The target is a single-stranded DNA-binding protein from an unclassified Gilliamella, possibly just one domain of it.

Target sequence: MKNRVNLIGRLGKDAQLIITKNDSFMLAFSVATGGNKTLWHDVVFFNEEKIEKLESFLKKGALVDIEGYLNPREYERGGNTYKTCSVVANKILILDKPKDKEQPANIEQHHEYTSSINDVTIYDDDIPF

Starting nanobody, numbered sequentially along its chain: QVQLVESGGGSVQAGGSLRLSCAASGVTSRIFIMGWFRQAPGKQREFVAAIVVKSGSTYYADSVKGRFTITRDNAKNTMYLQMDSLKPEDTAVYYCNAFAKGSSGPSVKYWGQGTQVTVSS

This is the structural model for those sequences.
């Protein structure tokens, strides 16, 4: 059986640090993908030790490469059943850091990656996963 | 292996201010996140604020944004919560919390004993 998701996209706002029911910390954020039609994906990341390394880079406009899996679930509210789905990230790679600049969503930057090897190699990024 | 002691609680009228302190002792070099939680009578414990030790990034519950400020003095291993524009709804026992890296396992959580904050209207 296989459940894998890979996303490359930008954060629409800063990641939130959230307390789980087990009194642990996780990061939660939304990632925008797609061209003319923006698709938003809710992402959660549970590795507390790596949160310290990642949280300051997961800001509005950051470009990330996410590897994880889909986590669909149902919940009850007001007597109704609702469905939601998130991506549980196993690995997050920061492709474009917003360290000294805040960038609007979707601005790549054009770097695009261009083929520029630089963007792909994540020059300042030493987050291992 | 880490002990957390809160202080600075007390009673104040609505609109007033208090500053809570949380002193950490023991093996504090592994602490990477500290935070504040509160529990009002008859309610579940709720998150108030957190600070990431290395980066200094701060995070707040919506109910306290703009009124509360979390800071940390790394040299003293002490975290503070400045609470301004206090409301009766802020009445609760406030708990300090710390997350520390485990030596060979997952993170370990530590809790203080709590300090009472009472805001009268």

The target's site combines a strand surface (L17, I19, D23, S24, F25), an acidic helical stretch (E48, E49, I51, E52, E55, S56) and loop residues A15, N22 and K59. No binder here has been made or tested, so all structures and binding outcomes are predictions. Every substitution is in the nanobody and is applied to the best design so far.

How does the A50Q, K101G design stack up against the starting one?

Result: Far behind in predicted binding, with no reliable pose. A50 in CDR2 rests on target F25, where glutamine may be too bulky. Glycine cannot keep the salt bridge from K101 in CDR3 to target E52.

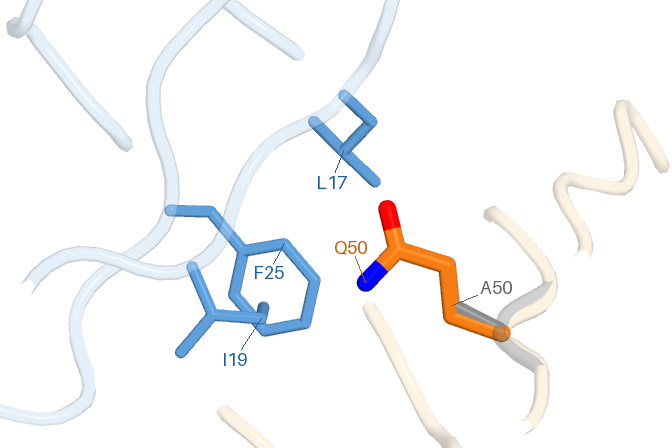
A50Q, overlaid on the earlier pose near target L17, I19 and F25, with the old side chain gray, the new orange and the target blue. Only one of the repeated predictions is pictured each time, with dashes for its possible hydrogen bonds; the text follows the consensus of the predictions, so the two can differ.

How does predicted affinity change with S55N and S107N?

Result: It falls, and the binder's position becomes uncertain. Serine 55 in CDR2 hydrogen-bonds to target E55, and serine 107 in CDR3 to target E48 and E49. The longer asparagines may fit these bonds poorly.

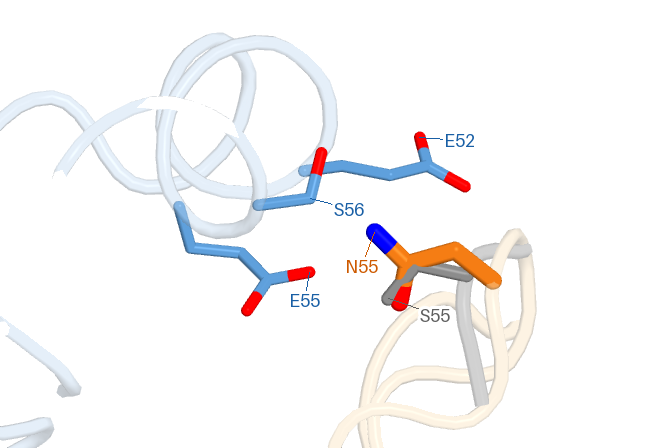
S55N, overlaid on the earlier pose near target E52, E55 and S56.

Do S57E, F99S, K101Q and S107H make a weaker or stronger partner?

Result: Weaker, the prediction suggests, with no dependable pose. The substitutions disturb hydrogen bonds to target E48, E49 and E55, the salt bridge to E52, and packing against S24, F25 and E48. Their effects cannot be separated.

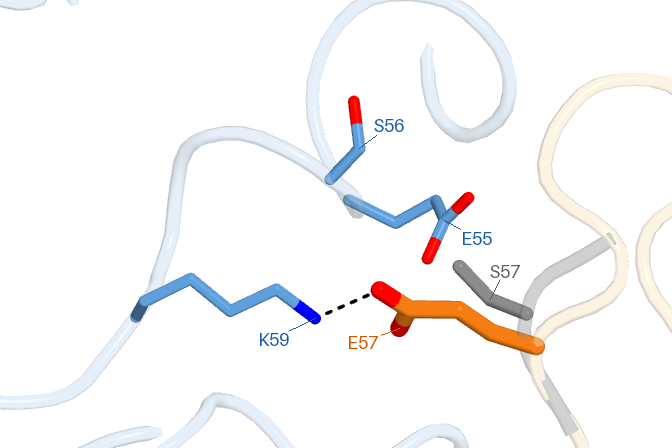
S57E near target E55, S56 and K59.

Where does a design with F32N, S55R, F99Y and K109S stand?

Result: Far behind in modelled binding, and its placement is unclear. Originally, F32 lies against target E48 and E52, S55 bonds to E55, F99 covers S24, F25 and E48, and K109 reaches N22 and D23. Any of these changes could be responsible.

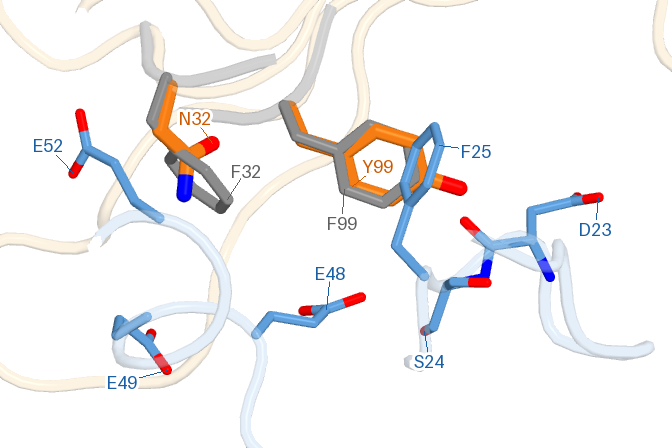
F99Y and F32N, overlaid on the earlier pose near target F25, E48 and E52.

What does F32H do to predicted affinity?

Result: It rises, making this the best design so far. In CDR1, phenylalanine touches target E48 and E52, while histidine keeps only E52. Binder K109 gains a salt bridge to target E48. That bridge, or a more polar ring beside the acids, may explain the gain.

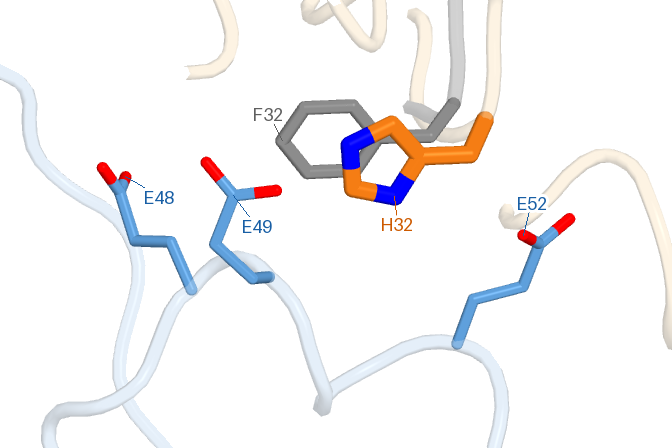
F32H near target E48, E49 and E52.

Is the Y59R, S107A design a weaker or stronger partner?

Result: Much weaker, by prediction, with no trustworthy pose. Y59 in CDR2 both leans on target L17 and hydrogen-bonds to E55, a dual role arginine may not fill. Alanine removes the hydroxyl that S107 offers target E49.

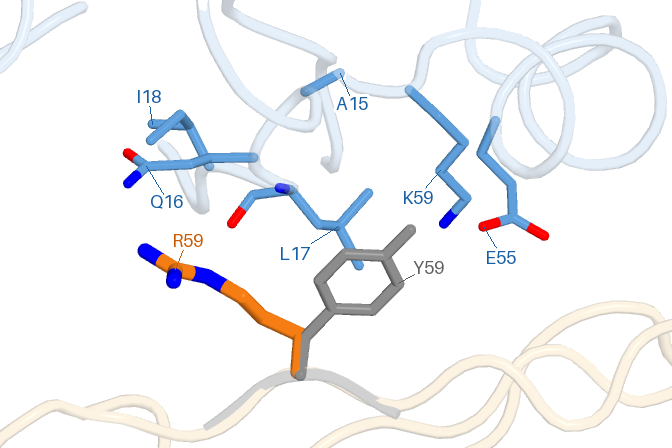
Y59R, overlaid on the earlier pose near target L17, E55 and K59.

How do V52Q and K109Y compare with the best design so far?

Result: Far behind in predicted binding, with the pose unresolved. V52 in CDR2 sits against target E52 and E55, where a longer polar chain may fit badly. Tyrosine at 109 cannot retain the salt bridge to target E48.

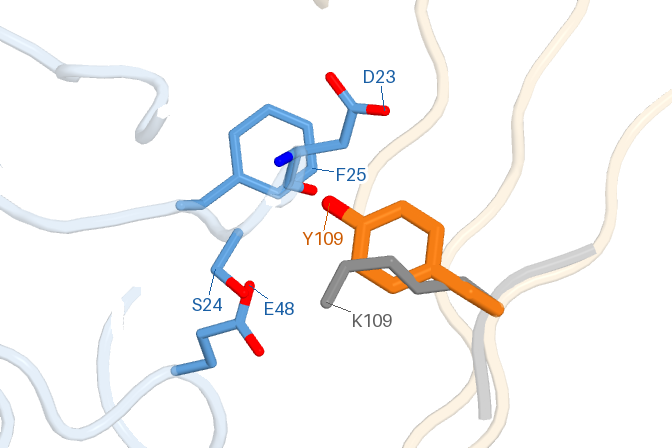
K109Y, overlaid on the earlier pose near target D23, F25 and E48.

Which way does predicted affinity move with V52L, V53I, F99Y and P106V?

Result: Down. L52 keeps target E55 but loses E52, while I53 and V106 only graze the target. Y99 leaves target E48 for F25 and D23, hydrogen-bonding to the latter's backbone. Despite new contacts elsewhere, losing the S107 bonds to target E49 and the K109 bridge to E48 may tip the balance.

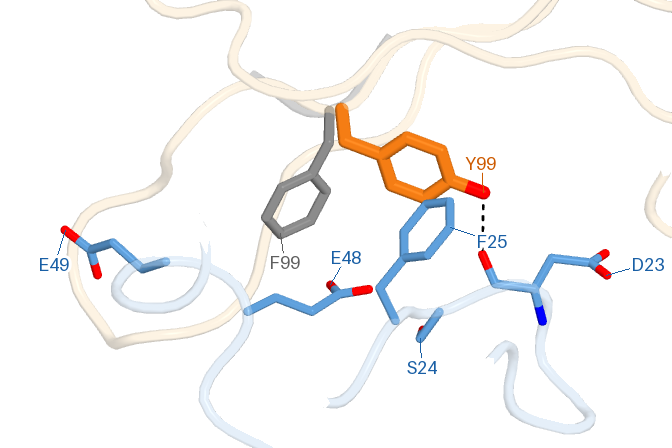
F99Y near target D23, F25 and E48.

Do H32N, I33V, N97F and K109Y weaken or strengthen the binder?

Result: They greatly weaken predicted binding and leave the pose in doubt. Shortening I33 could loosen its grip on target F25 and I51, while phenylalanine at 97 could crowd F25. The ring against target E52 and the salt bridge to E48 also go.

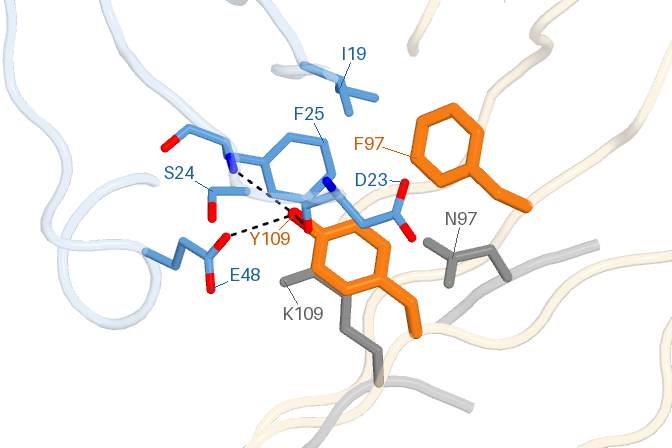
K109Y and N97F near target I19, D23, F25 and E48.

How does the H32F, F99L design stack up?

Result: Ahead in predicted binding, so it is carried forward. F32 again touches target E48 and E52, L99 keeps the contact with E48, and binder A50 regains target F25. Only F99L now differs from the start, so leucine appears to suit this spot better than phenylalanine, perhaps by easing crowding.

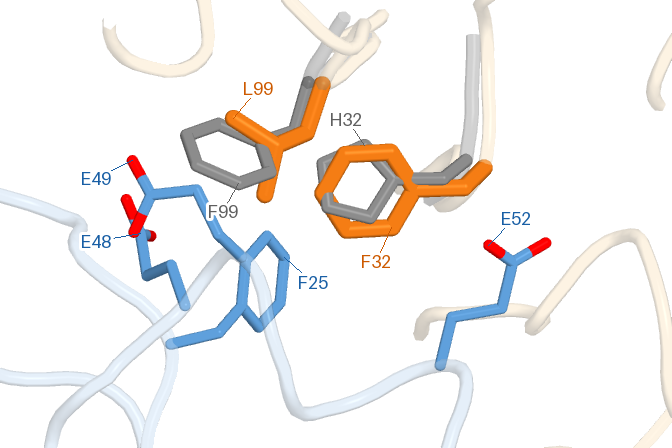
H32F and F99L near target F25, E48 and E52.

What happens to predicted affinity with S57E alone?

Result: It falls. This CDR2 serine hydrogen-bonds to target E55, whereas glutamate merely lies against it and forms a salt bridge with target K59. The bridge apparently does not repay the lost bond and the pairing of two acids.

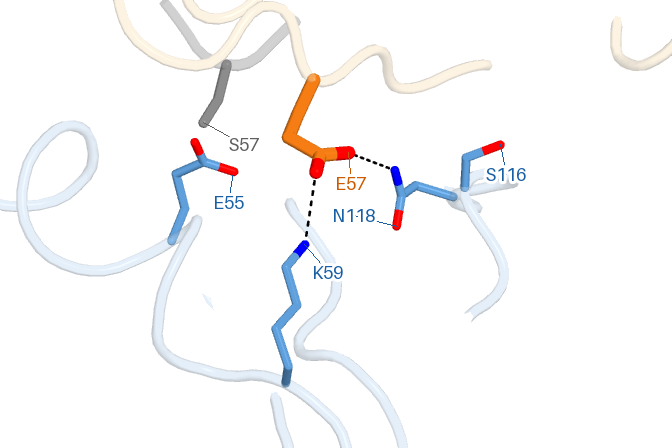
S57E near target E55 and K59.

Is the F32N, Y59E design a weaker or stronger partner?

Result: Weaker, as modelled. N32 keeps target E52 but loses E48, and E59 keeps target L17 but loses the hydrogen bond to E55. Binder K101 and S107 also lose their bonds to target E52 and E49. Thinner contact with the acidic helix is a plausible cause.

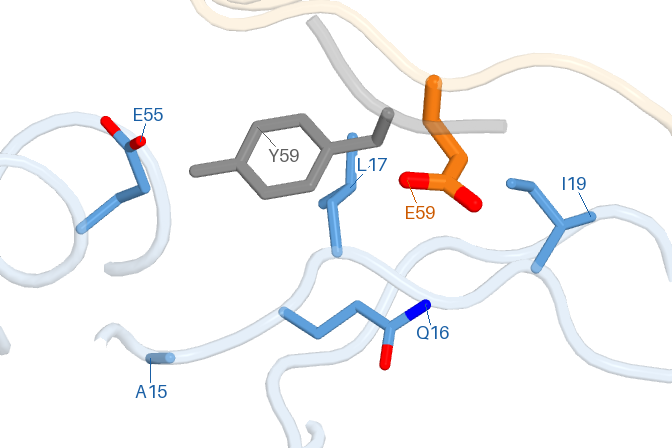
Y59E near target L17, I19 and E55.

Where do V52W and S107V leave the design?

Result: Far behind in computed binding, without a reliable pose. Tryptophan may be too large for valine's place against target E52 and E55. Valine at 107 lacks the hydroxyl that bonds to target E49.

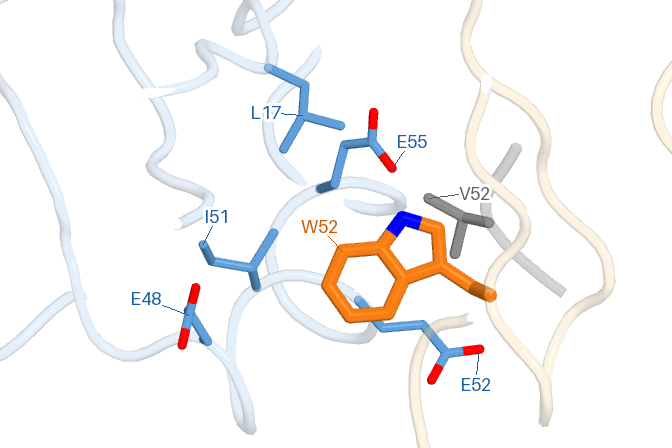
V52W near target I51, E52 and E55.

How does predicted affinity respond to V52I and K101Y?

Result: It rises, and both substitutions stay. I52 preserves valine's contacts with target E52 and E55. Y101 trades the salt bridge to target E52 for a hydrogen bond and adds packing against E49, so a charge seems unnecessary here. Binder Q44 and K54 gain hydrogen bonds to target K21 and E52, respectively. Neither substitution can be credited alone.

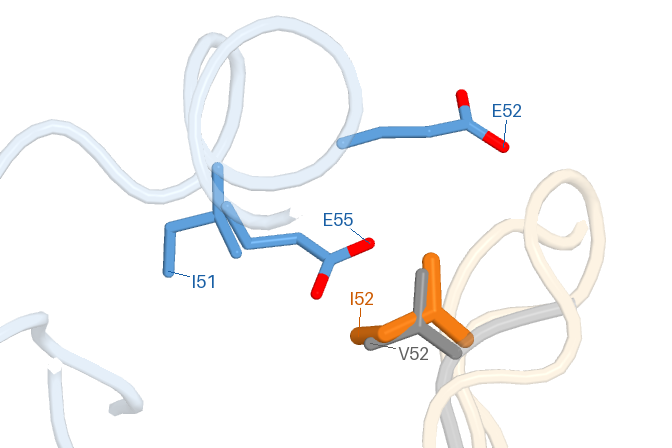
V52I near target I51, E52 and E55.

Do F32H, S57D, L99K and P106T give a weaker or stronger partner?

Result: Stronger, the prediction indicates, and all four are kept. K99 forms a salt bridge with target E48, hydrogen-bonds to the D23 backbone and lies against F25. H32 touches target E48 and E52 but no longer E49, while T106, like proline, only brushes E49. D57 gives up the hydrogen bond to target E55 and sits near its like charge, but bridges to K59. Lysine's contacts may outweigh a cost at 57, though the combination cannot establish that.

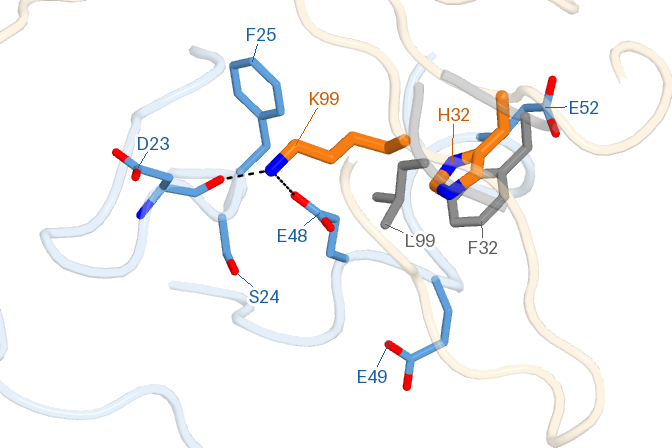
L99K and F32H near target D23, F25, E48 and E52.

How does the H32E, S55D design compare?

Result: Far behind in predicted binding, with no credible pose. The substitutions put acids where H32 meets target E48 and E52 and where S55 bonds to E55, so charge repulsion is a likely cause.

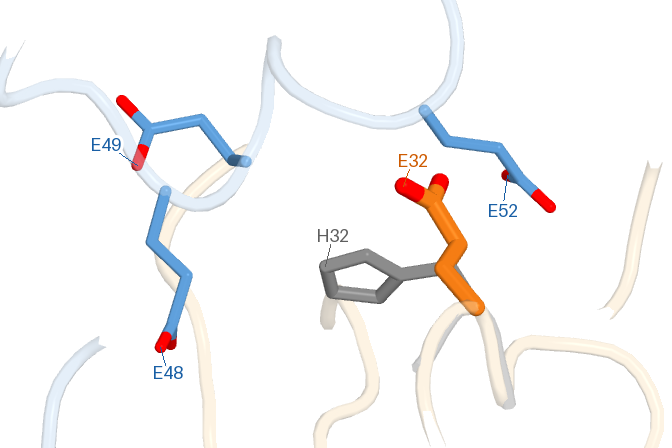
H32E, overlaid on the earlier pose near target E48, E49 and E52.

The best design overall carries F32H, V52I, S57D, F99K, K101Y and P106T relative to the start. Its predicted binding is far better, and its interface is modelled with confidence.

Final sequence: QVQLVESGGGSVQAGGSLRLSCAASGVTSRIHIMGWFRQAPGKQREFVAAIIVKSGDTYYADSVKGRFTITRDNAKNTMYLQMDSLKPEDTAVYYCNAKAYGSSGTSVKYWGQGTQVTVSS

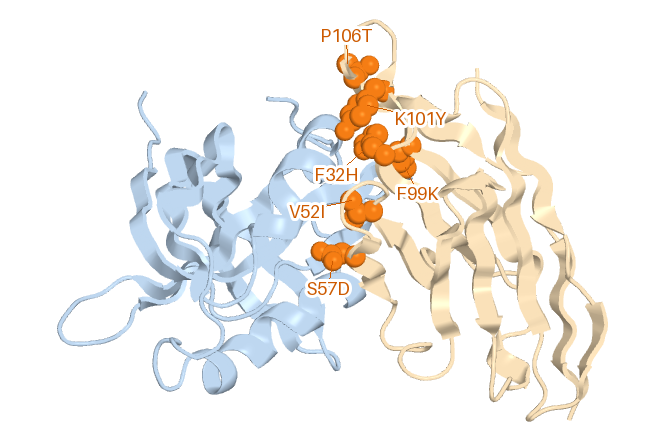
The final complex, with the target pale blue, the binder pale orange and side chains that differ from the start as orange spheres.

The predictions favor a binder that covers the strand surface with hydrophobic groups. Binder I33, F37, F47 and A50 surround target F25, with F37 and F47 also reaching I19, while Y59 covers L17. At the edge, binder R45 pairs with target D23.

Along the acidic helix, they favor hydrogen-bond donors and moderate bulk. The preferred binder residues are histidine or phenylalanine at 32, valine or isoleucine at 52, serines at 55 and 107, and tyrosine at 59. Position 99 does well with leucine or with a lysine reaching target E48, and 101 with lysine or tyrosine bonding to target E52.

They disfavor designs with acids at 32, 55 or 59, much larger residues at 50 or 52, or replacements for S107 or K109, although that evidence comes from combined substitutions. Glutamate at 57 is unfavorable on its own, and aspartate there succeeds only as part of a group.